Researcher: The target is a putative gamma-glutamylcyclotransferase from Gigasporaceae: MSTEFSCFFYGSLIFPEVMGRILSDYGKEKITVHINSGAPAVLKGYKRRQVRGAWYPAIIKSNENDEAKGIFLKGLSYNDILKLDDYEGDQYKREDVKVFVGDSLDPIPAQTYVWIESANMLEDKDWDPTEFKKKFDKNMINLANPDE

The starting design is an 80-residue minibinder: NDNIIELMLTFKAKKGEGEKVAEKLKKRLPDYPVETMPSPGSYAAIRIDIPKEDENKIEEIKEIVKEAVKEVKEEAKAQQ

Here is the predicted structure of the unmutated complex.
């Protein structure tokens, strides 16, 4: 029986254009997950911060009144998870959490990528997804496969 | 830096390849600061600081970067 994963994303992967490039290995592979089916979700007890000098954010455990907004996506295969782990790298650890999807009052299990490097690499400000999207759309943040 | 465009280029790369690309770019784009930046996982990231008056050159600069990346990848294959 194939294992299915559900994840909470709060950074660049909230955008289907980014997720699609990563999961398809830049067009080399079919994507079997419905990447446009992600639902708005909230992870309580964490805060999202801008990583200093980078274009991507991090979340860290915080007080119970803090939260991080993002997207819940289900139906990810183990092969999908391997690609996401490779993309996120060693600065994050994939951890089990519970998230509130849509207007539900009942949180559900998901996995998410939590920052494991020094907290002093994080700024005191949140990451701005709108600014990322503008730069990404203008190819000022370019995710490319050089083998093409 | 209201007068500077930060061009951030991220690409899949093996260890050390981002630095090699940055060194090629410093020679080919001597008028613009070039730095390697933090990047996710198996990726390299390079920032190029471009004066706002040179905004019309960004597509040419991106082509120079693509060529440098290809050269580094080809050099790595030749060492195999």
């Amino acid at each position: 029986m194939s294992t299915e994963f559900s994840c909470f994303f709060y950074g660049s992967l909230i955008f289907p254009e980014v997720m699609g490039r990563i999961l398809s290995d830049y067009g080399k592979e079919k994507i079997t997950v419905h990447i446009n089916s992600g639902a708005p979700a909230v992870l309580k007890g964490y805060k999202r911060r801008q990583v200093r000098g980078a274009w991507y954010p991090a979340i860290i455990k915080s007080n119970e009144n803090d939260e991080a907004k993002g997207i819940f996506l289900k139906g990810l295969s183990y092969n999908d998870i391997l690609k996401l782990d490779d993309y996120e790298g060693d600065q994050y650890k994939r951890e089990d959490v519970k998230v509130f999807v849509g207007d539900s009052l009942d949180p559900i299990p998901a996995q998410t990528y939590v920052w494991i490097e020094s907290a002093n690499m994080l700024e005191d400000k949140d990451w701005d997804p709108t600014e990322f999207k503008k730069k990404f759309d203008k190819n000022m943040i370019n995710l490319a496969n050089p083998d093409e | 830096n209201d007068n500077i465009i930060e061009l951030m280029l991220t690409f899949k790369a093996k260890k050390g390849e981002g630095e090699k690309v940055a060194e090629k770019l410093k020679k080919r784009l001597p008028d613009y600061p070039v730095e390697t930046m933090p990047s996710p996982g198996s990726y390299a990231a390079i920032r190029i600081d471009i004066p706002k008056e040179d905004e019309n050159k960004i597509e040419e600069i991106k082509e120079i970067v693509k060529e440098a990346v290809k050269e580094v990848k080809e050099e790595a294959k030749a060492q195999q």

What does the site look like?

Modeller: The binder's first strand pairs with a target strand around Met140 to Asn142. Binder residues 37 to 43, mostly a loop, reach the target's Tyr26, Trp55, Tyr56 and Tyr87, and the binder's second helix meets target Asn139 and Pro146. Every structure and effect on binding here is computed, not measured.

Researcher: Verdict on L7I+M8V+T10S, in the binder's first strand? Leu7 touches target Met140, Met8 touches Trp55 and Ile141, and Thr10 touches Trp55 and Leu143.

Modeller: Predicted to be beneficial, so this becomes the running best. The strand pairing slips by one residue: Val8 makes backbone hydrogen bonds with target Asn139 and Ile141, and Ser10 with Ile141 and Leu143, where the old partners were Met140, Asn142 and Ala144. Val8 keeps the Trp55 contact, while Ile7 only grazes the target. The new register may fit better, but no single change can take the credit.

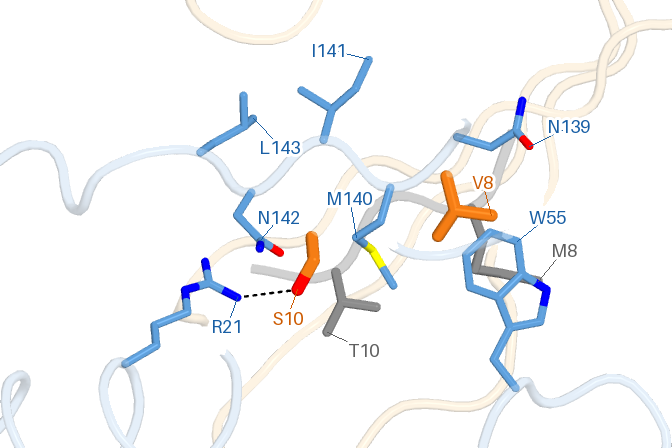
T10S and M8V near target Trp55 and Asn139 to Leu143, with old side chains gray, new ones orange and target residues blue. Each close-up shows one of several predicted models, with close polar atoms joined by dashes; the description keeps to bonds found in a majority of the models.

Researcher: What's the binding verdict on S10Y? Ser10 pairs through its backbone with target Ile141 and Leu143.

Modeller: Unfavorable: weaker predicted binding. Tyr10 keeps that pairing and reaches target Trp55, but the ring is probably too bulky for this spot.

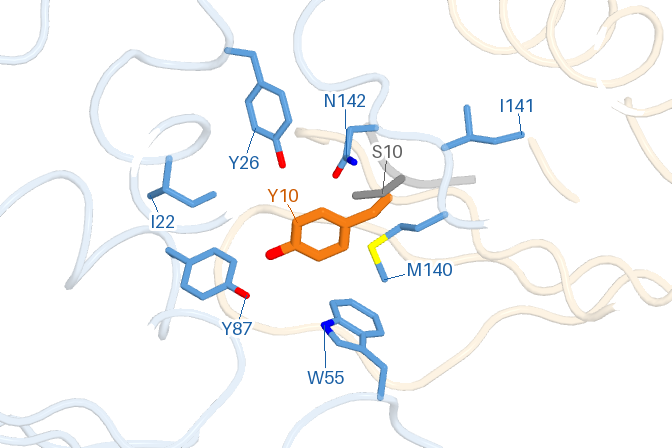
S10Y with target Tyr26, Trp55, Tyr87 and Met140 to Asn142.

Researcher: What verdict would you give E6T+G41Y+Y43F? Glu6 has a backbone-mediated hydrogen bond to target Asn139, Gly41 in the loop bonds backbone to backbone with Tyr87, and Tyr43 rests against Ile22 and Tyr87.

Modeller: Unfavorable; predicted binding drops sharply. The variant has no reliable placement on the target, so there are no contacts to interpret. Replacing glycine with a large ring at a close backbone approach could be the trouble, but the changes aren't separated.

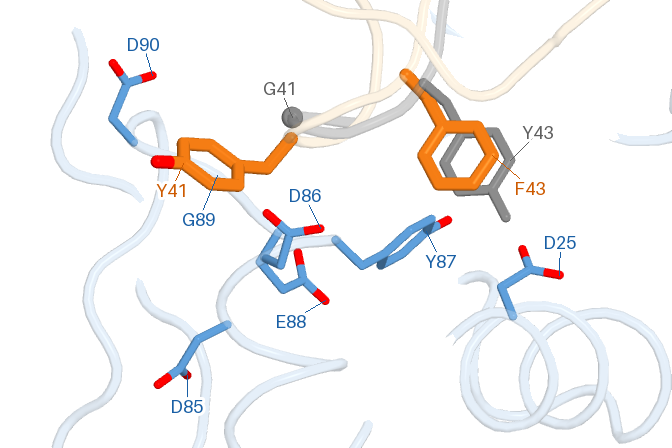
G41Y and Y43F laid onto the earlier design's pose, near target Asp25 and Asp85 to Asp90.

Researcher: Leu9, in the first strand, touches target Ile141. Is L9F stronger or weaker?

Modeller: Stronger in the prediction, and it is carried forward. Phe9 still lies against Ile141, and the binder's Ile7 now joins it. The broader ring plausibly covers that hydrophobic side chain more fully.

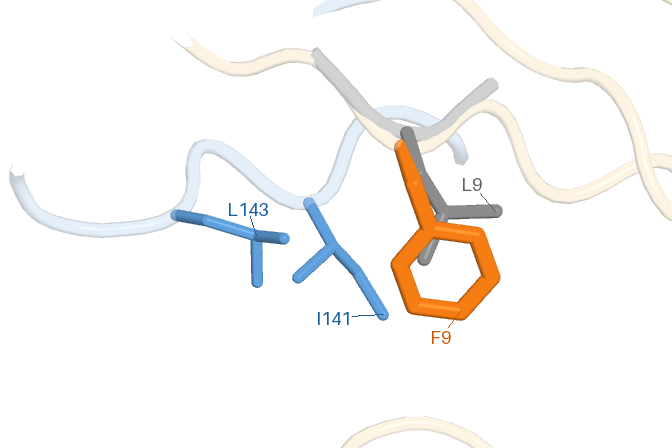
L9F beside target Ile141 and Leu143.

Researcher: Lys62, in the second helix, lies across target Ile141 and Leu143. Does K62V strengthen the binder's hold?

Modeller: No, predicted binding stays roughly where it was, and Lys62 is kept. The shorter valine only brushes Ile141, which suggests that the lysine's contacts are not decisive.

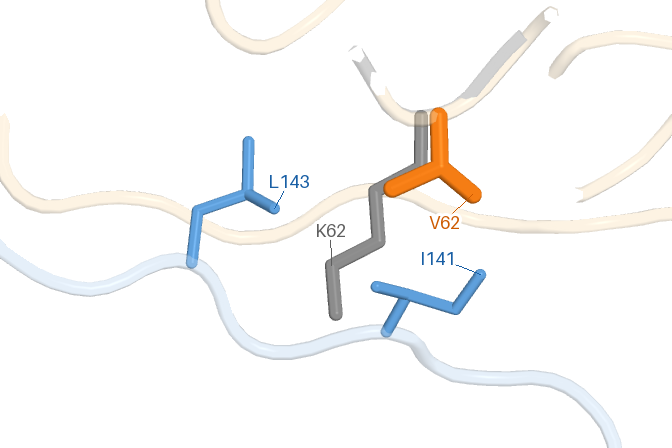
K62V beside target Ile141 and Leu143.

Researcher: Verdict on S10N+S39H+K66F? Besides its strand pairing, Ser10 now touches target Met140. Ser39 in the loop has a backbone-mediated hydrogen bond to Tyr56, and Lys66 in the second helix touches Leu143.

Modeller: Predicted to be strongly detrimental. Asn10 adds hydrogen bonds to target Tyr26 and Asn142, His39 trades the Tyr56 bond for contact with Tyr87, and Phe66 meets Ala144 and Pro146. Binder Lys77 even gains a salt bridge to target Asp147. These contacts don't explain the loss or single out a culprit.

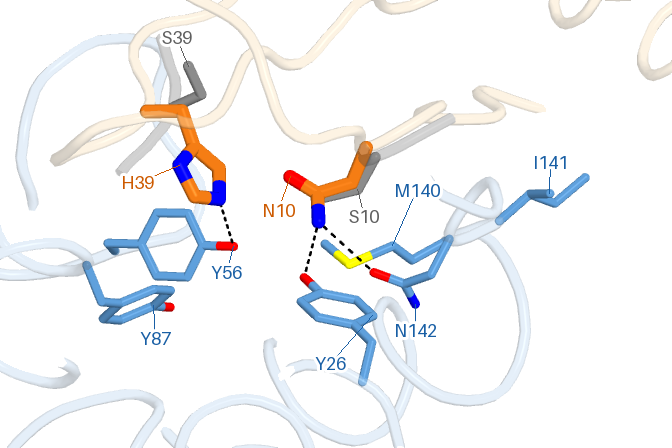
S10N and S39H with target Tyr26, Tyr56, Tyr87 and Met140 to Asn142.

Researcher: What's the binding verdict on F9L+K66M+K73V? Phe9 covers target Ile141, while Lys66 and Lys73 in the second helix touch Leu143 and Pro146, respectively.

Modeller: Unfavorable: much weaker predicted binding. The binder shifts, and Val8 pairs with target Met140 instead of Asn139, as in the starting register. Leu9 moves to Asn142, Met66 meets Ala144, and Val73 stays on Pro146. Losing the Phe9 ring probably contributes, but an earlier design held the newer register with Leu9, so the helix changes may matter too.

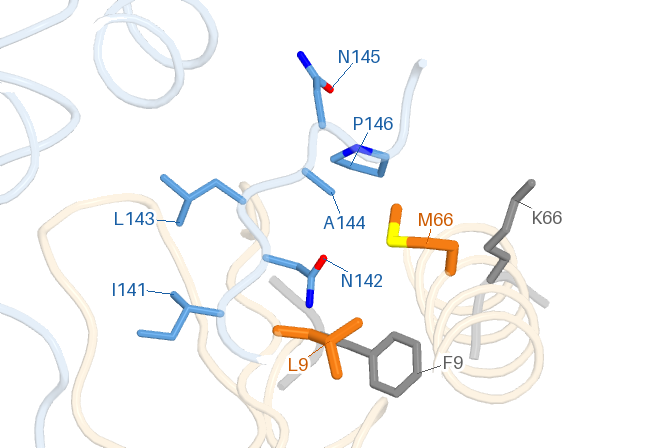
K66M and F9L along target Ile141 to Pro146.

Researcher: What verdict would you give E6K? Glu6, early in the first strand, has that hydrogen bond to target Asn139.

Modeller: Unfavorable; computed binding falls a long way. Lys6 merely skims target Met140, and the pose moves, with Val8 giving up Asn139 and Ile141 as backbone partners for Met140. The positive charge may disfavor the newer register, though no charged partner appears among the contacts to explain why.

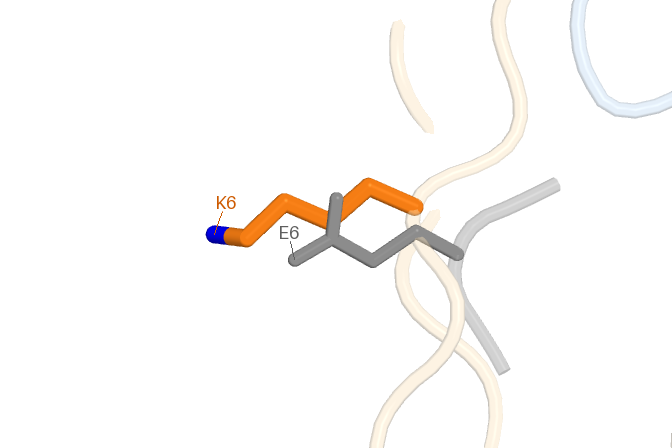
E6K, with no target residue close enough to be drawn.

Researcher: Pick the word for F9N, which replaces the ring on target Ile141: stronger or weaker?

Modeller: Weaker, as modelled. Asn9 hydrogen-bonds to target Asn142, and Val8 again slides over to Met140. A small polar side chain likely cannot anchor the strand on Ile141, and the new hydrogen bond doesn't compensate.

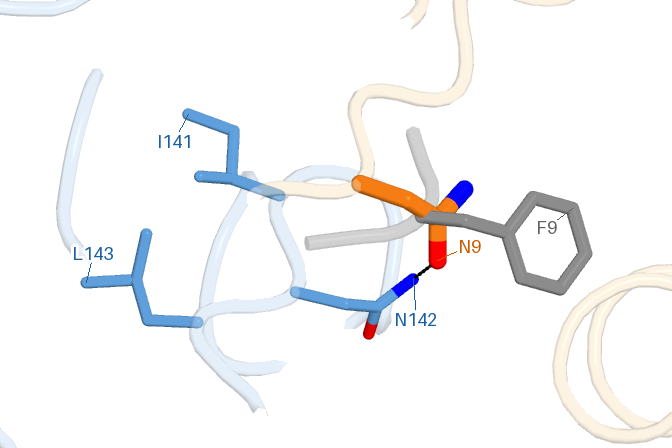
F9N near target Ile141, Asn142 and Leu143.

Researcher: Ala45, in the binder's third strand, has no consistent contact with the target. Does A45Y strengthen its hold?

Modeller: Yes, it is predicted to, and this variant is the new running best. Tyr45 reaches target Met140. Aromatic rings sit well against methionine, and this one probably fills space that alanine left empty.

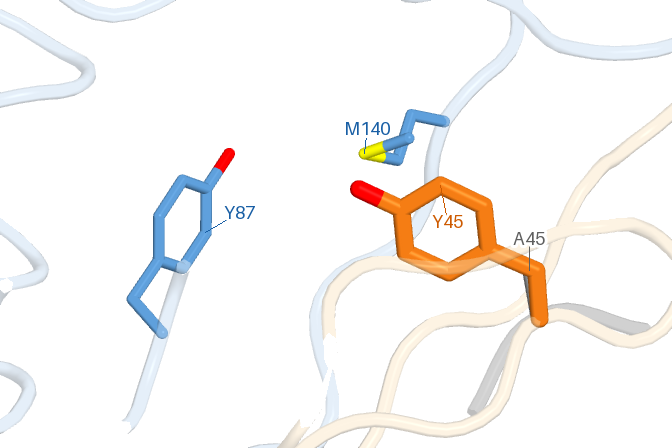
A45Y with target Tyr87 and Met140.

Researcher: Verdict on Y43M? Tyr43, in the same strand, touches target Ile22, Tyr26 and Tyr87.

Modeller: Beneficial in the prediction, so Met43 is carried forward. It keeps Tyr26 and Tyr87 but leaves Ile22. Nearby, binder Ser10 and Ser42 gain backbone-mediated hydrogen bonds to target Arg21 and Tyr26, respectively, and binder Lys12 settles against Tyr26. A slimmer, flexible side chain may let these neighbors draw closer.

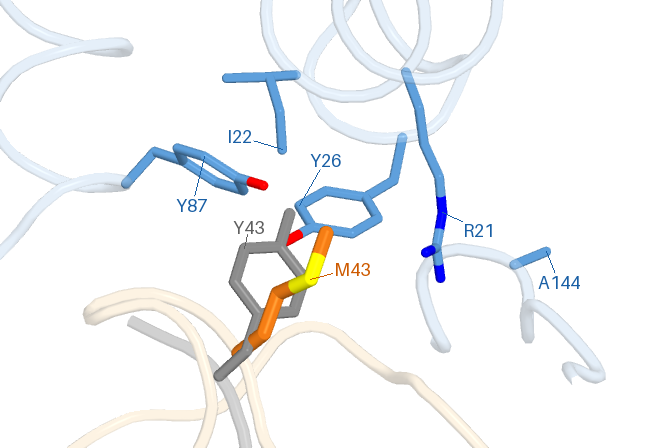
Y43M among target Arg21, Ile22, Tyr26 and Tyr87.

Researcher: What's the binding verdict on M37V? Met37, in the loop, leans on target Trp55.

Modeller: Indifferent: no real change is predicted, and Met37 stays. Val37 makes no lasting contact, but binder Tyr45 picks up Trp55, which may offset the loss.

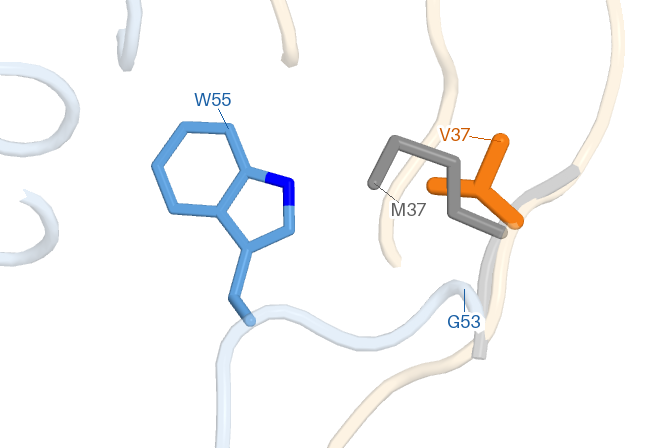
M37V near target Gly53 and Trp55.

Researcher: What verdict would you give Y45F? Tyr45 sits against target Met140.

Modeller: Neutral; predicted binding is flat, so Tyr45 remains. Phe45 makes the same contact, suggesting that the ring matters and the hydroxyl adds little.

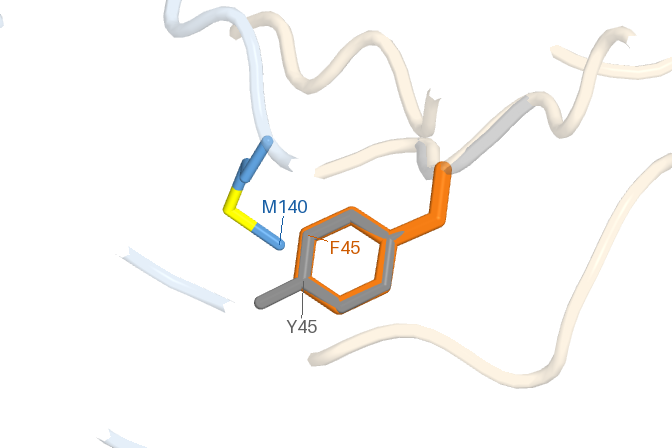
Y45F beside target Met140.

Researcher: And F9Y, adding a hydroxyl to the ring on target Ile141: stronger or weaker?

Modeller: Neither; the two are predicted to be about equal, and Phe9 is kept. Tyr9 still covers Ile141, where binder Ile58 comes into contact and Ile7 drops away. Either ring appears to serve.

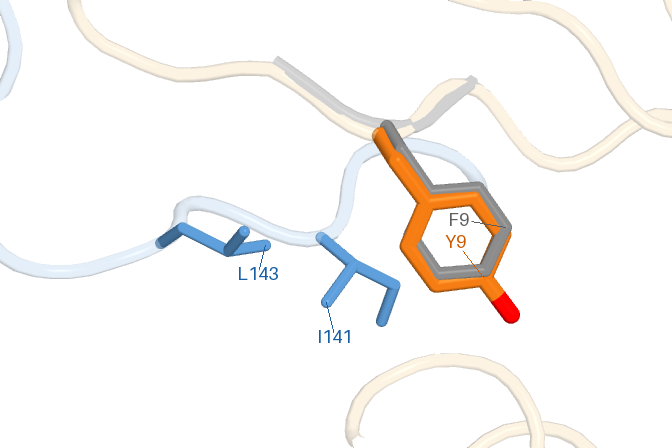
F9Y beside target Ile141 and Leu143.

Researcher: Does E6F strengthen the hold? Glu6 still has its hydrogen bond to target Asn139.

Modeller: No, computed binding stays about level, and Glu6 remains. Phe6 preserves the bond and also touches target Trp55 and Asn139. So this position doesn't seem to need a negative charge, and the earlier loss probably reflects something about lysine itself.

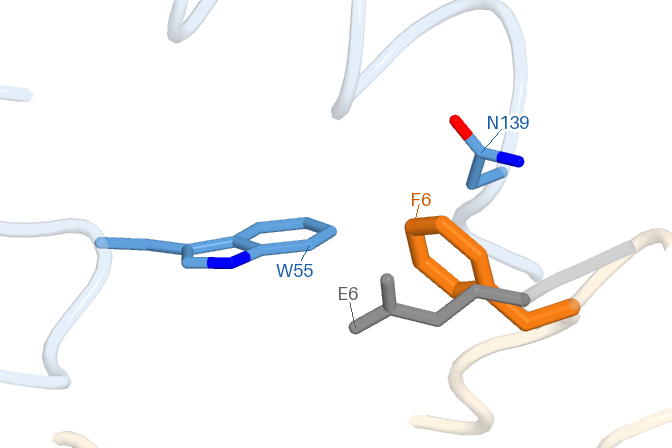
E6F with target Trp55 and Asn139.

Researcher: Verdict on S42V? Ser42, in the loop, touches target Asp86, bonds with it backbone to backbone, and has that hydrogen bond to Tyr26.

Modeller: Predicted to be detrimental. Val42 keeps its Asp86 contacts but loses the Tyr26 bond. A branched, nonpolar side chain probably suits this polar spot less well than serine.

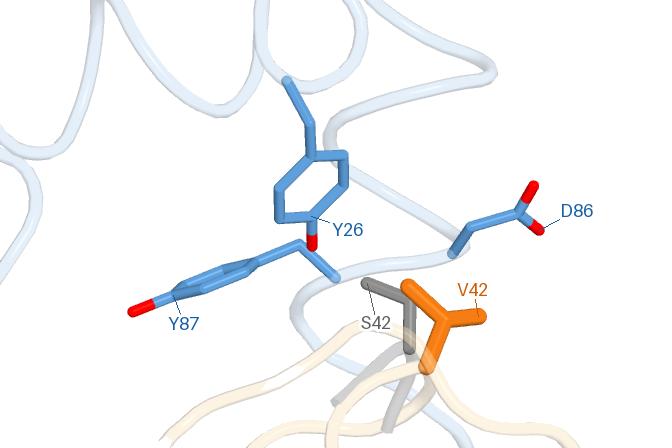
S42V with target Tyr26, Asp86 and Tyr87.

Researcher: Which design comes out best overall?

Modeller: The one carrying L7I+M8V+L9F+T10S+Y43M+A45Y. It has a confidently modelled interface and is predicted to bind far better than the start. Its sequence is: NDNIIEIVFSFKAKKGEGEKVAEKLKKRLPDYPVETMPSPGSMAYIRIDIPKEDENKIEEIKEIVKEAVKEVKEEAKAQQ

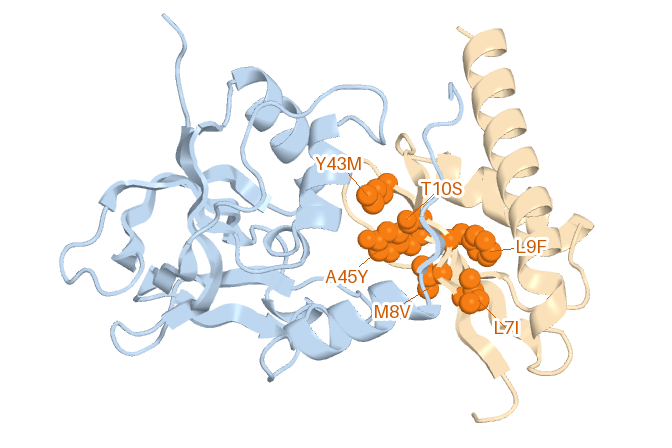
The final complex, with the target pale blue, the binder pale orange and side chains that differ from the start as orange spheres.

Researcher: What does this target want from a binder?

Modeller: The predictions favor a strand paired with the target's Asn139, Ile141 and Leu143 through the backbones of binder Val8 and Ser10. They favor an aromatic ring at binder position 9 over target Ile141, and another at 45 against Met140, with phenylalanine and tyrosine about equal at both. Small serines suit positions 10 and 42, and methionine does better than tyrosine at 43, against target Tyr26 and Tyr87. The best design also keeps binder Gly41 against the backbone of target Tyr87, and salt bridges from binder Lys12 and Lys77 to target Asp25 and Asp147, though none of these is tested alone. Positions 37 and 62 tolerate valine.

The predictions argue against lysine at 6, asparagine at 9, tyrosine at 10 and valine at 42. Variants that slide the strand back toward its starting register all fare worse, and extra contacts alone are no guarantee of better predicted binding.